The target was elongation factor P hydroxylase from Gammaproteobacteria.

Target sequence: MPNPCSFMPNHSYTDLITLFEVCFFDKFNTRLVKGGHEPIYIPSGANAEGYSVKNYHQIIFAHGFFRSALHEVAHWLVAGDLRRLKLDYGYWYAPDGRNARQQAEFERVEVRPQAIEWVLTKACDHAFRVSVDNLSGEATQTMPFKKAVLQEVQALQAEGLPARAERFRQSLAAFYGTTLVFSDQLYSLEEL

Starting minibinder sequence: MTPKEVAKMSVSELASAVANAFSDDATPEDREKFEALGEAYRMGLITPEQKREIFEEAARKMR

A model of the two together, with the target as the first chain:
Amino acid sequence: MPNPCSFMPNHSYTDLITLFEVCFFDKFNTRLVKGGHEPIYIPSGANAEGYSVKNYHQIIFAHGFFRSALHEVAHWLVAGDLRRLKLDYGYWYAPDGRNARQQAEFERVEVRPQAIEWVLTKACDHAFRVSVDNLSGEATQTMPFKKAVLQEVQALQAEGLPARAERFRQSLAAFYGTTLVFSDQLYSLEEL
Amino acid sequence: MTPKEVAKMSVSELASAVANAFSDDATPEDREKFEALGEAYRMGLITPEQKREIFEEAARKMR
Repeated sequence: MPNPCSFMPNHSYTDLITLFEVCFFDKFNTRLVKGGHEPIYIPSGANAEGYSVKNYHQIIFAHGFFRSALHEVAHWLVAGDLRRLKLDYGYWYAPDGRNARQQAEFERVEVRPQAIEWVLTKACDHAFRVSVDNLSGEATQTMPFKKAVLQEVQALQAEGLPARAERFRQSLAAFYGTTLVFSDQLYSLEEL
Repeated sequence: MTPKEVAKMSVSELASAVANAFSDDATPEDREKFEALGEAYRMGLITPEQKREIFEEAARKMR
């Protein structure tokens, strides 16, 4: 294809911060915030070392990576009401890696957030090489896990996204110029 | 509303359309404007800078 550069989106995390505020600040009192090395969720009024106390909830993503922001938002979109009231360092990993049982548990809890993250990333017109760093380390993704994530996206296409996820997807799609129709989008293992 | 009509609207008008589309009382008309904004961008009728300004203003309106 000839150079389409005049319409290729610039993928900046600051745009995600803006879109998140449009979708959620008024109703959920929550902002997406760039942090340092580790992600953290800080409820309104909570003390967390290295962070000022705020009168709003903070989803803090690490490193200023565009994909890291989408990853943390996807987990927030899945999180229930009670979890969103608690300080959360995202401790779903073993510090020195995971044994096979821990890895299986991690994969079970990650399928739905990863499926939503994939949906959001496609709405961003991002390269769809998505979610590599979401599994605590390099290429820990396996074909069974990839198939489970694909099946979850297909289930979401059939049933509909959760309301907060659909709201954010629509804002991304409008901003990045991708389709607003989720149910008919094509998803394939080759994208993972 | 068409993408060409949307491209003629001011930043403030489009920011209001975005904010309204994400309110609890969004109307079908609010959604139509929002969808047309996305299509206008896809067609190259608005620039990346304009769309950022629109969404940044929408965020300010919803604070």

Every structure and binding outcome here came from prediction, and none from measurement.

The first variant changed the binder's S to D at position 12 and E to A at position 32. Neither original residue had a steady contact with the target. Predicted binding was stronger than that of the starting design. The new residues made no steady contact either, and binder M62 slipped off target V22, so the contacts did not explain the gain. With both mutations, this variant became the parent sequence.

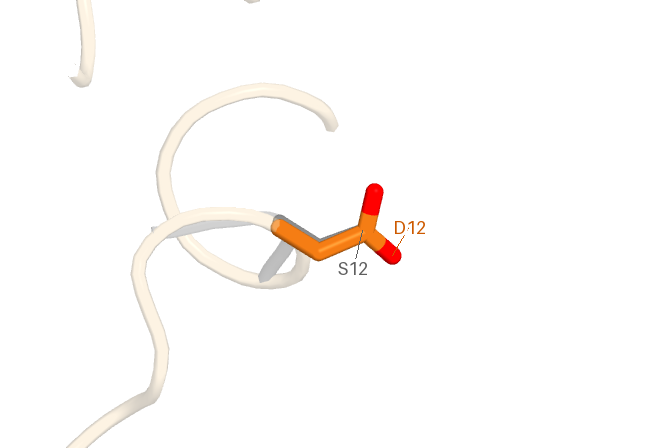
S to D at position 12, with no target residue near enough to draw; close-ups show the old side chain in gray, the new in orange and target residues in blue. These views use one predicted model apiece and draw its polar contacts as dashes; only those that persist from model to model count as bonds in the text.

Next came F to R at position 34 and E to I at position 56. Binder F34 had rested against target Q170 and A174, while E56 only grazed target T18. With these in place, the binder was predicted to fall far short of the parent sequence. It adopted a different pose, with R34 reaching target L180 and hydrogen-bonding to the T178 backbone, and I56 lying against T18. Losing the aromatic ring may have unseated it, though neither mutation was tested alone.

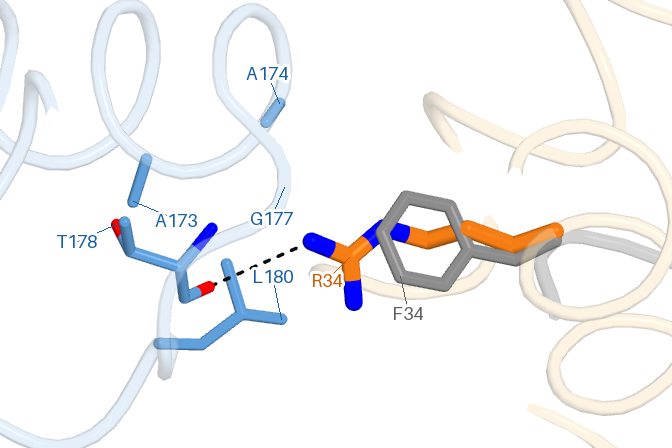
F to R at position 34 near target A174, T178 and L180, with the old binder laid onto the new pose.

Another variant combined F to Y at position 22 with M to F at position 62. Binder F22 had nestled among target V22, C23, R167 and S171, with a backbone hydrogen bond to R167; M62 brushed target V22 and D26. The pair left a much weaker binder in the model. Y22 kept those contacts and added a hydrogen bond to S171, F62 pressed against V22 and D26, and binder R63 shifted its packing from target F25 to E21. The added contacts did not account for the loss, although burying a hydroxyl can cost more than its hydrogen bond repays.

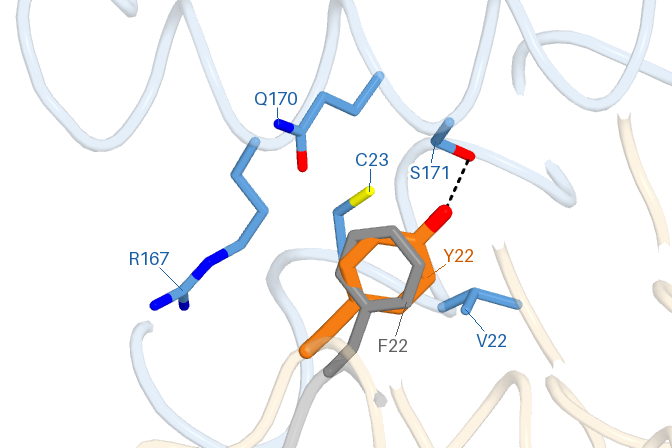
F to Y at position 22, beside target V22, C23, R167 and S171.

Y to E at position 41 was paired with A to G at position 59. Binder Y41 had lain against target Y176 and G177, and A59 skimmed target T18, E21 and V22. This variant was expected to lose a great deal of affinity, and the model could not place it reliably. Replacing a broad ring with a charge may have hurt, as may putting flexible glycine in a helix.

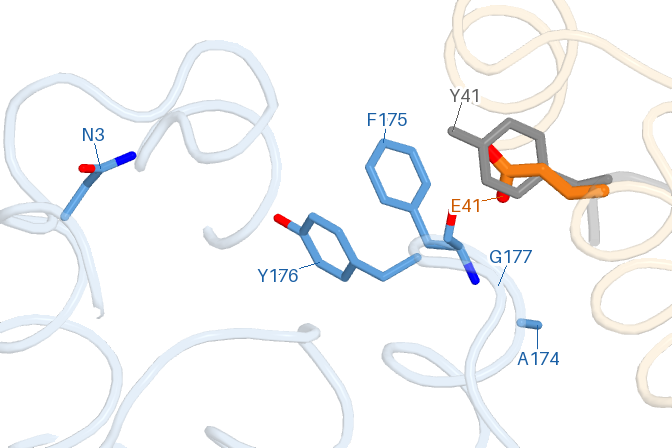
Y to E at position 41, near target F175, Y176 and G177.

K to N at position 51 altered a binder residue that leaned on target F175 and hydrogen-bonded to its backbone. Relative to the parent sequence, predicted binding improved. N51 kept the hydrogen bond without the packing, and binder M62 returned to target V22. The lysine's packing thus seemed dispensable, but the source of the gain was unclear. This variant became the parent sequence.

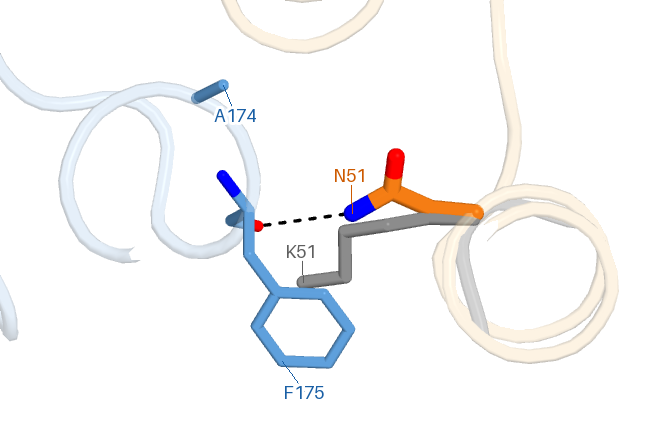
K to N at position 51, beside target A174 and F175.

F to S at position 34 came with F to L at position 55. Binder F34 had covered target Q170 and A174, and F55 had met target L19 and F175. Computed binding was far weaker than that of the parent sequence, and no dependable arrangement of the complex emerged. Removing both rings probably stripped away too much hydrophobic surface, though their separate costs were unknown.

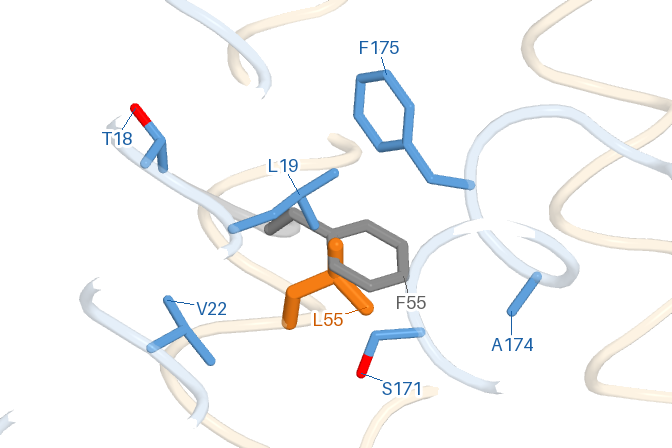
F to L at position 55, near target L19, V22 and F175.

F to W at position 55 enlarged the binder ring that lay against target L19 and F175. With it in place, the binder roughly matched the parent sequence in the prediction. W55 retained those neighbours and also reached target V22 and S171. The site apparently had room for a larger aromatic without rewarding it, and F55 stayed.

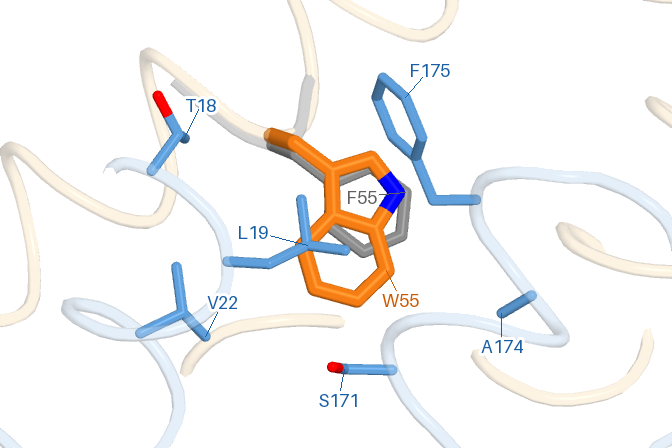
F to W at position 55, among target L19, V22, S171 and F175.

The next variant carried F to V at position 22 and R to F at position 42. Binder F22 had filled the space by target V22, C23, R167 and S171, while R42 touched target G177 and hydrogen-bonded to the T178 backbone. The mutations made for a far weaker predicted binder. The valine kept target V22 and R167 but lost C23 and S171, and F42 touched G177 without the hydrogen bond. Either loss could have mattered, and a new salt bridge from binder D24 to target R167 did not compensate.

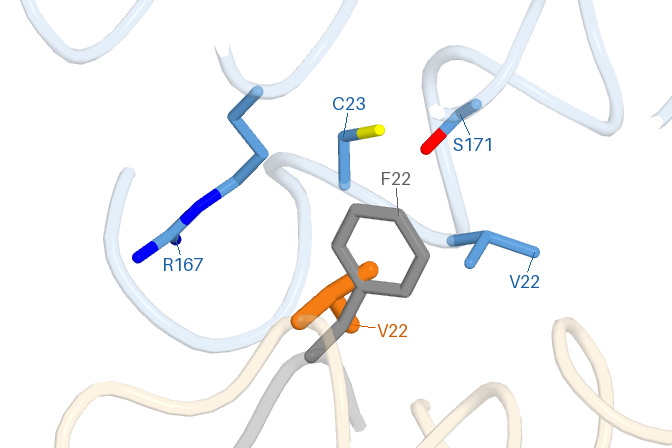
F to V at position 22, near target V22, C23, R167 and S171.

R to N at position 52 replaced a binder arginine that formed a salt bridge with target D15 and rested on F175. The variant was predicted to lose much of its affinity. N52 still touched F175, but the salt bridge was gone, and binder M62 left target V22. Because this mutation stood alone, it suggested that a long, positive side chain facing D15 was important.

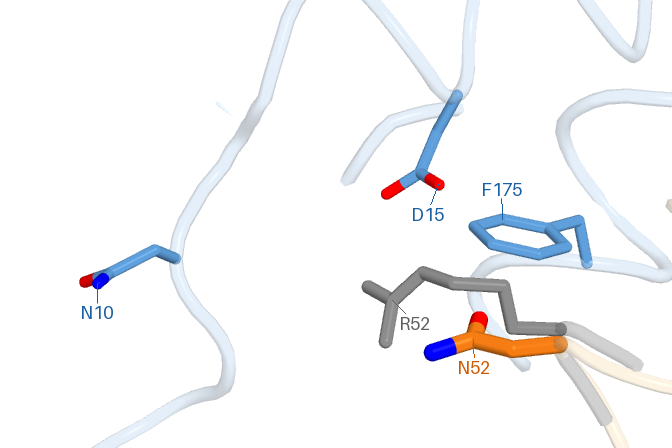
R to N at position 52, near target N10, D15 and F175.

M to A at position 62 trimmed a binder side chain that lay against target V22. Modelled binding remained about the same as that of the parent sequence. A62 only skimmed target E21, V22, F25 and D26, so the methionine's contact probably contributed little. The mutation was not carried forward.

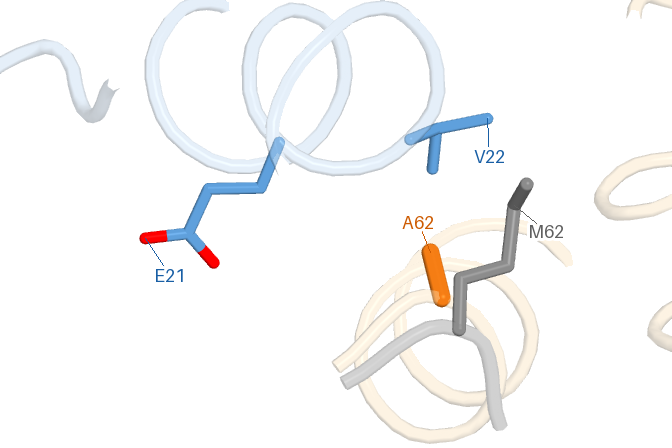
M to A at position 62, beside target E21 and V22.

R to Y at position 42 was tried with N to W at position 51. Binder R42 had touched target G177 and bonded to the T178 backbone, and N51 had bonded to the F175 backbone. Predicted binding was much weaker than that of the parent sequence, with no trustworthy placement on the target. Bulky rings may have been poor substitutes for polar groups that reached the backbone, but either mutation could have been responsible.

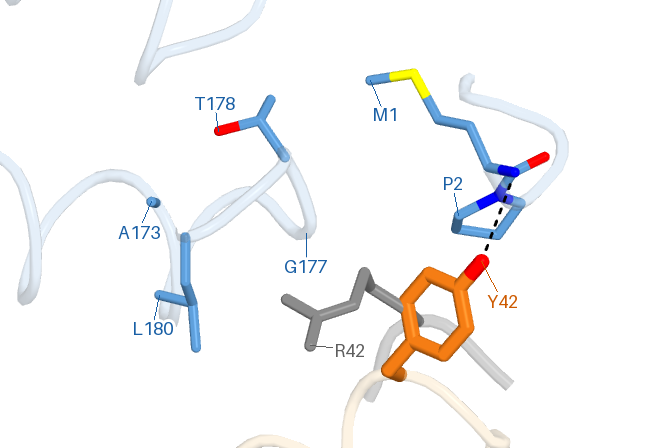
R to Y at position 42, near target G177, T178 and L180.

R to E at position 52 reversed the charge of the binder residue that paired with target D15 and leaned on F175. With it in place, the binder was computed to underperform the parent sequence by a wide margin, and its position became uncertain. Glutamate would be expected to repel D15. Together with the asparagine result, this pointed to a need for positive charge here.

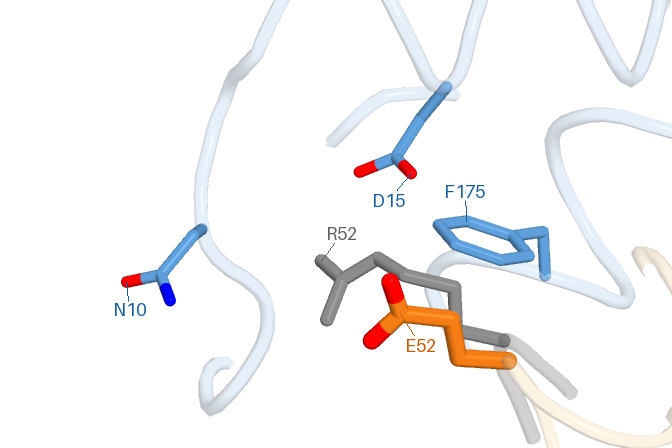
R to E at position 52, near target N10, D15 and F175.

N to R at position 51 lengthened the binder side chain that hydrogen-bonded to the target F175 backbone. It left about as good a binder in the model. R51 kept that bond and leaned on F175, while binder R42 and R52 gained hydrogen bonds to the backbone of target G177 and P9, respectively. Since arginine matched asparagine, neither length nor charge readily explained the earlier advantage over lysine. N51 was retained.

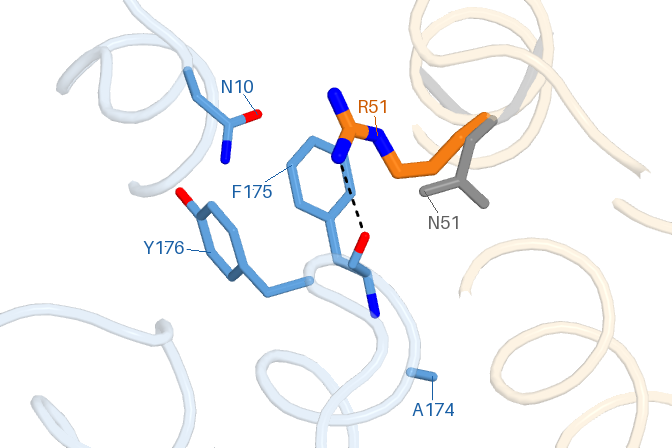
N to R at position 51, beside target A174, F175 and Y176.

Y to E at position 41 was then combined with R to D at position 42. Binder Y41 had spanned target F175, Y176 and G177, while R42 touched G177 and bonded to the T178 backbone. The expected loss of affinity was large, and the model found no convincing way to dock the variant. Carboxylates could neither supply the ring's surface nor donate a hydrogen bond to a backbone carbonyl, which plausibly explained the joint result.

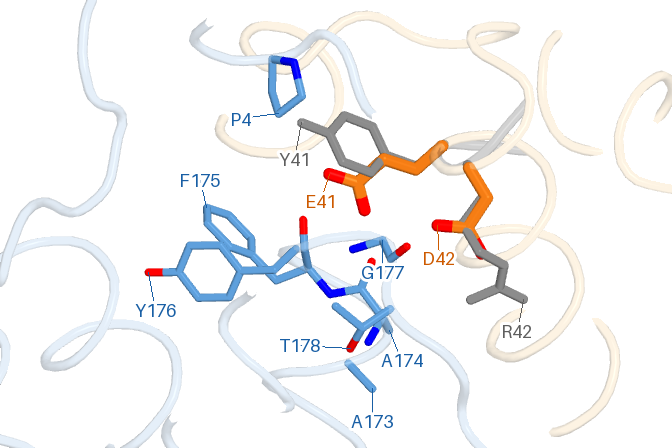
Y to E at position 41 and R to D at position 42 near target F175, Y176, G177 and T178, with the variant laid onto the earlier design's pose.

F to L at position 22 accompanied A to W at position 59. Binder F22 had sat among target V22, C23, R167 and S171, and A59 lightly touched target T18, E21 and V22. Relative to the parent sequence, predicted binding deteriorated sharply. The pose shifted: L22 kept only S171, W59 spread over target T18, L19, V22 and F175, and binder F55 lost L19. Binder D24 also traded its salt bridge with target K27 for one with R167. The tryptophan may have crowded the interface, or the leucine may have anchored it poorly.

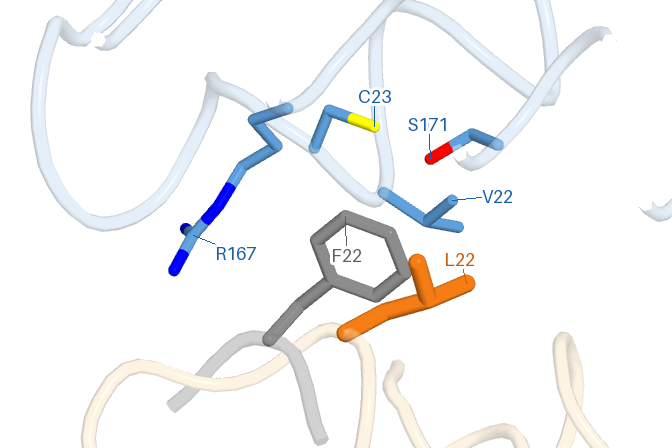
F to L at position 22, near target V22, C23, R167 and S171.

F to V at position 55 shrank the binder side chain facing target L19 and F175. Modelled binding was far weaker than that of the parent sequence. V55 still touched both residues and added target T18, while binder A59 met target E21. Given that tryptophan was tolerated, the likely reason was that a small, branched side chain filled this hydrophobic site less well than a ring.

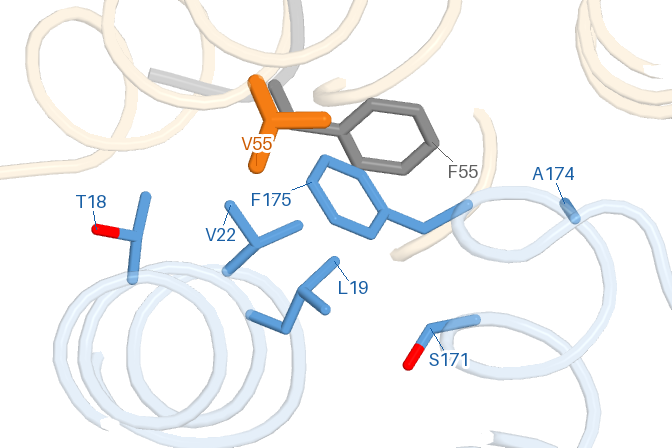
F to V at position 55, near target T18, L19 and F175.

The best design overall carried S to D at position 12, E to A at position 32 and K to N at position 51. It had a confidently modelled interface and was predicted to bind better than the starting design.

Final sequence: MTPKEVAKMSVDELASAVANAFSDDATPEDRAKFEALGEAYRMGLITPEQNREIFEEAARKMR

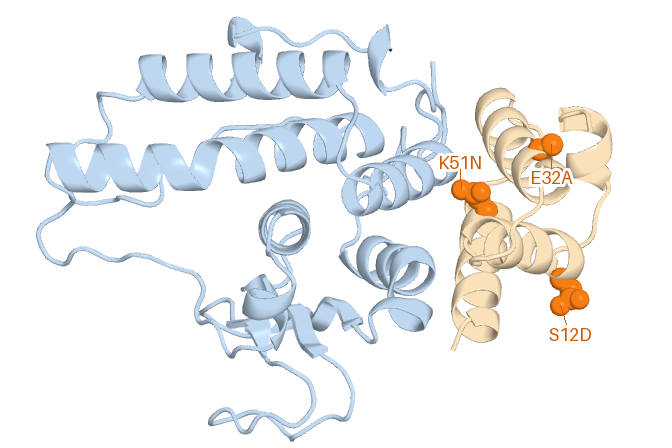
The final complex, with the target in pale blue, the binder in pale orange and side chains that differ from the start as orange spheres.

The predictions most clearly favored arginine at binder position 52, opposite target D15, and a large aromatic, F or W, at position 55, against target L19 and F175. At position 51 they favored N or R bonded to the F175 backbone, whereas position 62 tolerated trimming to alanine.

They also favored keeping binder F22 by target V22, C23, R167 and S171, F34 over Q170 and A174, Y41 along F175 to G177, and R42 at the T178 backbone, although these were only ever changed alongside another residue. The changes to avoid were shrinking the aromatic side chains, removing or reversing the charge at position 52, and making positions 41 and 42 acidic together. Extra contacts alone were no guarantee of better predicted binding.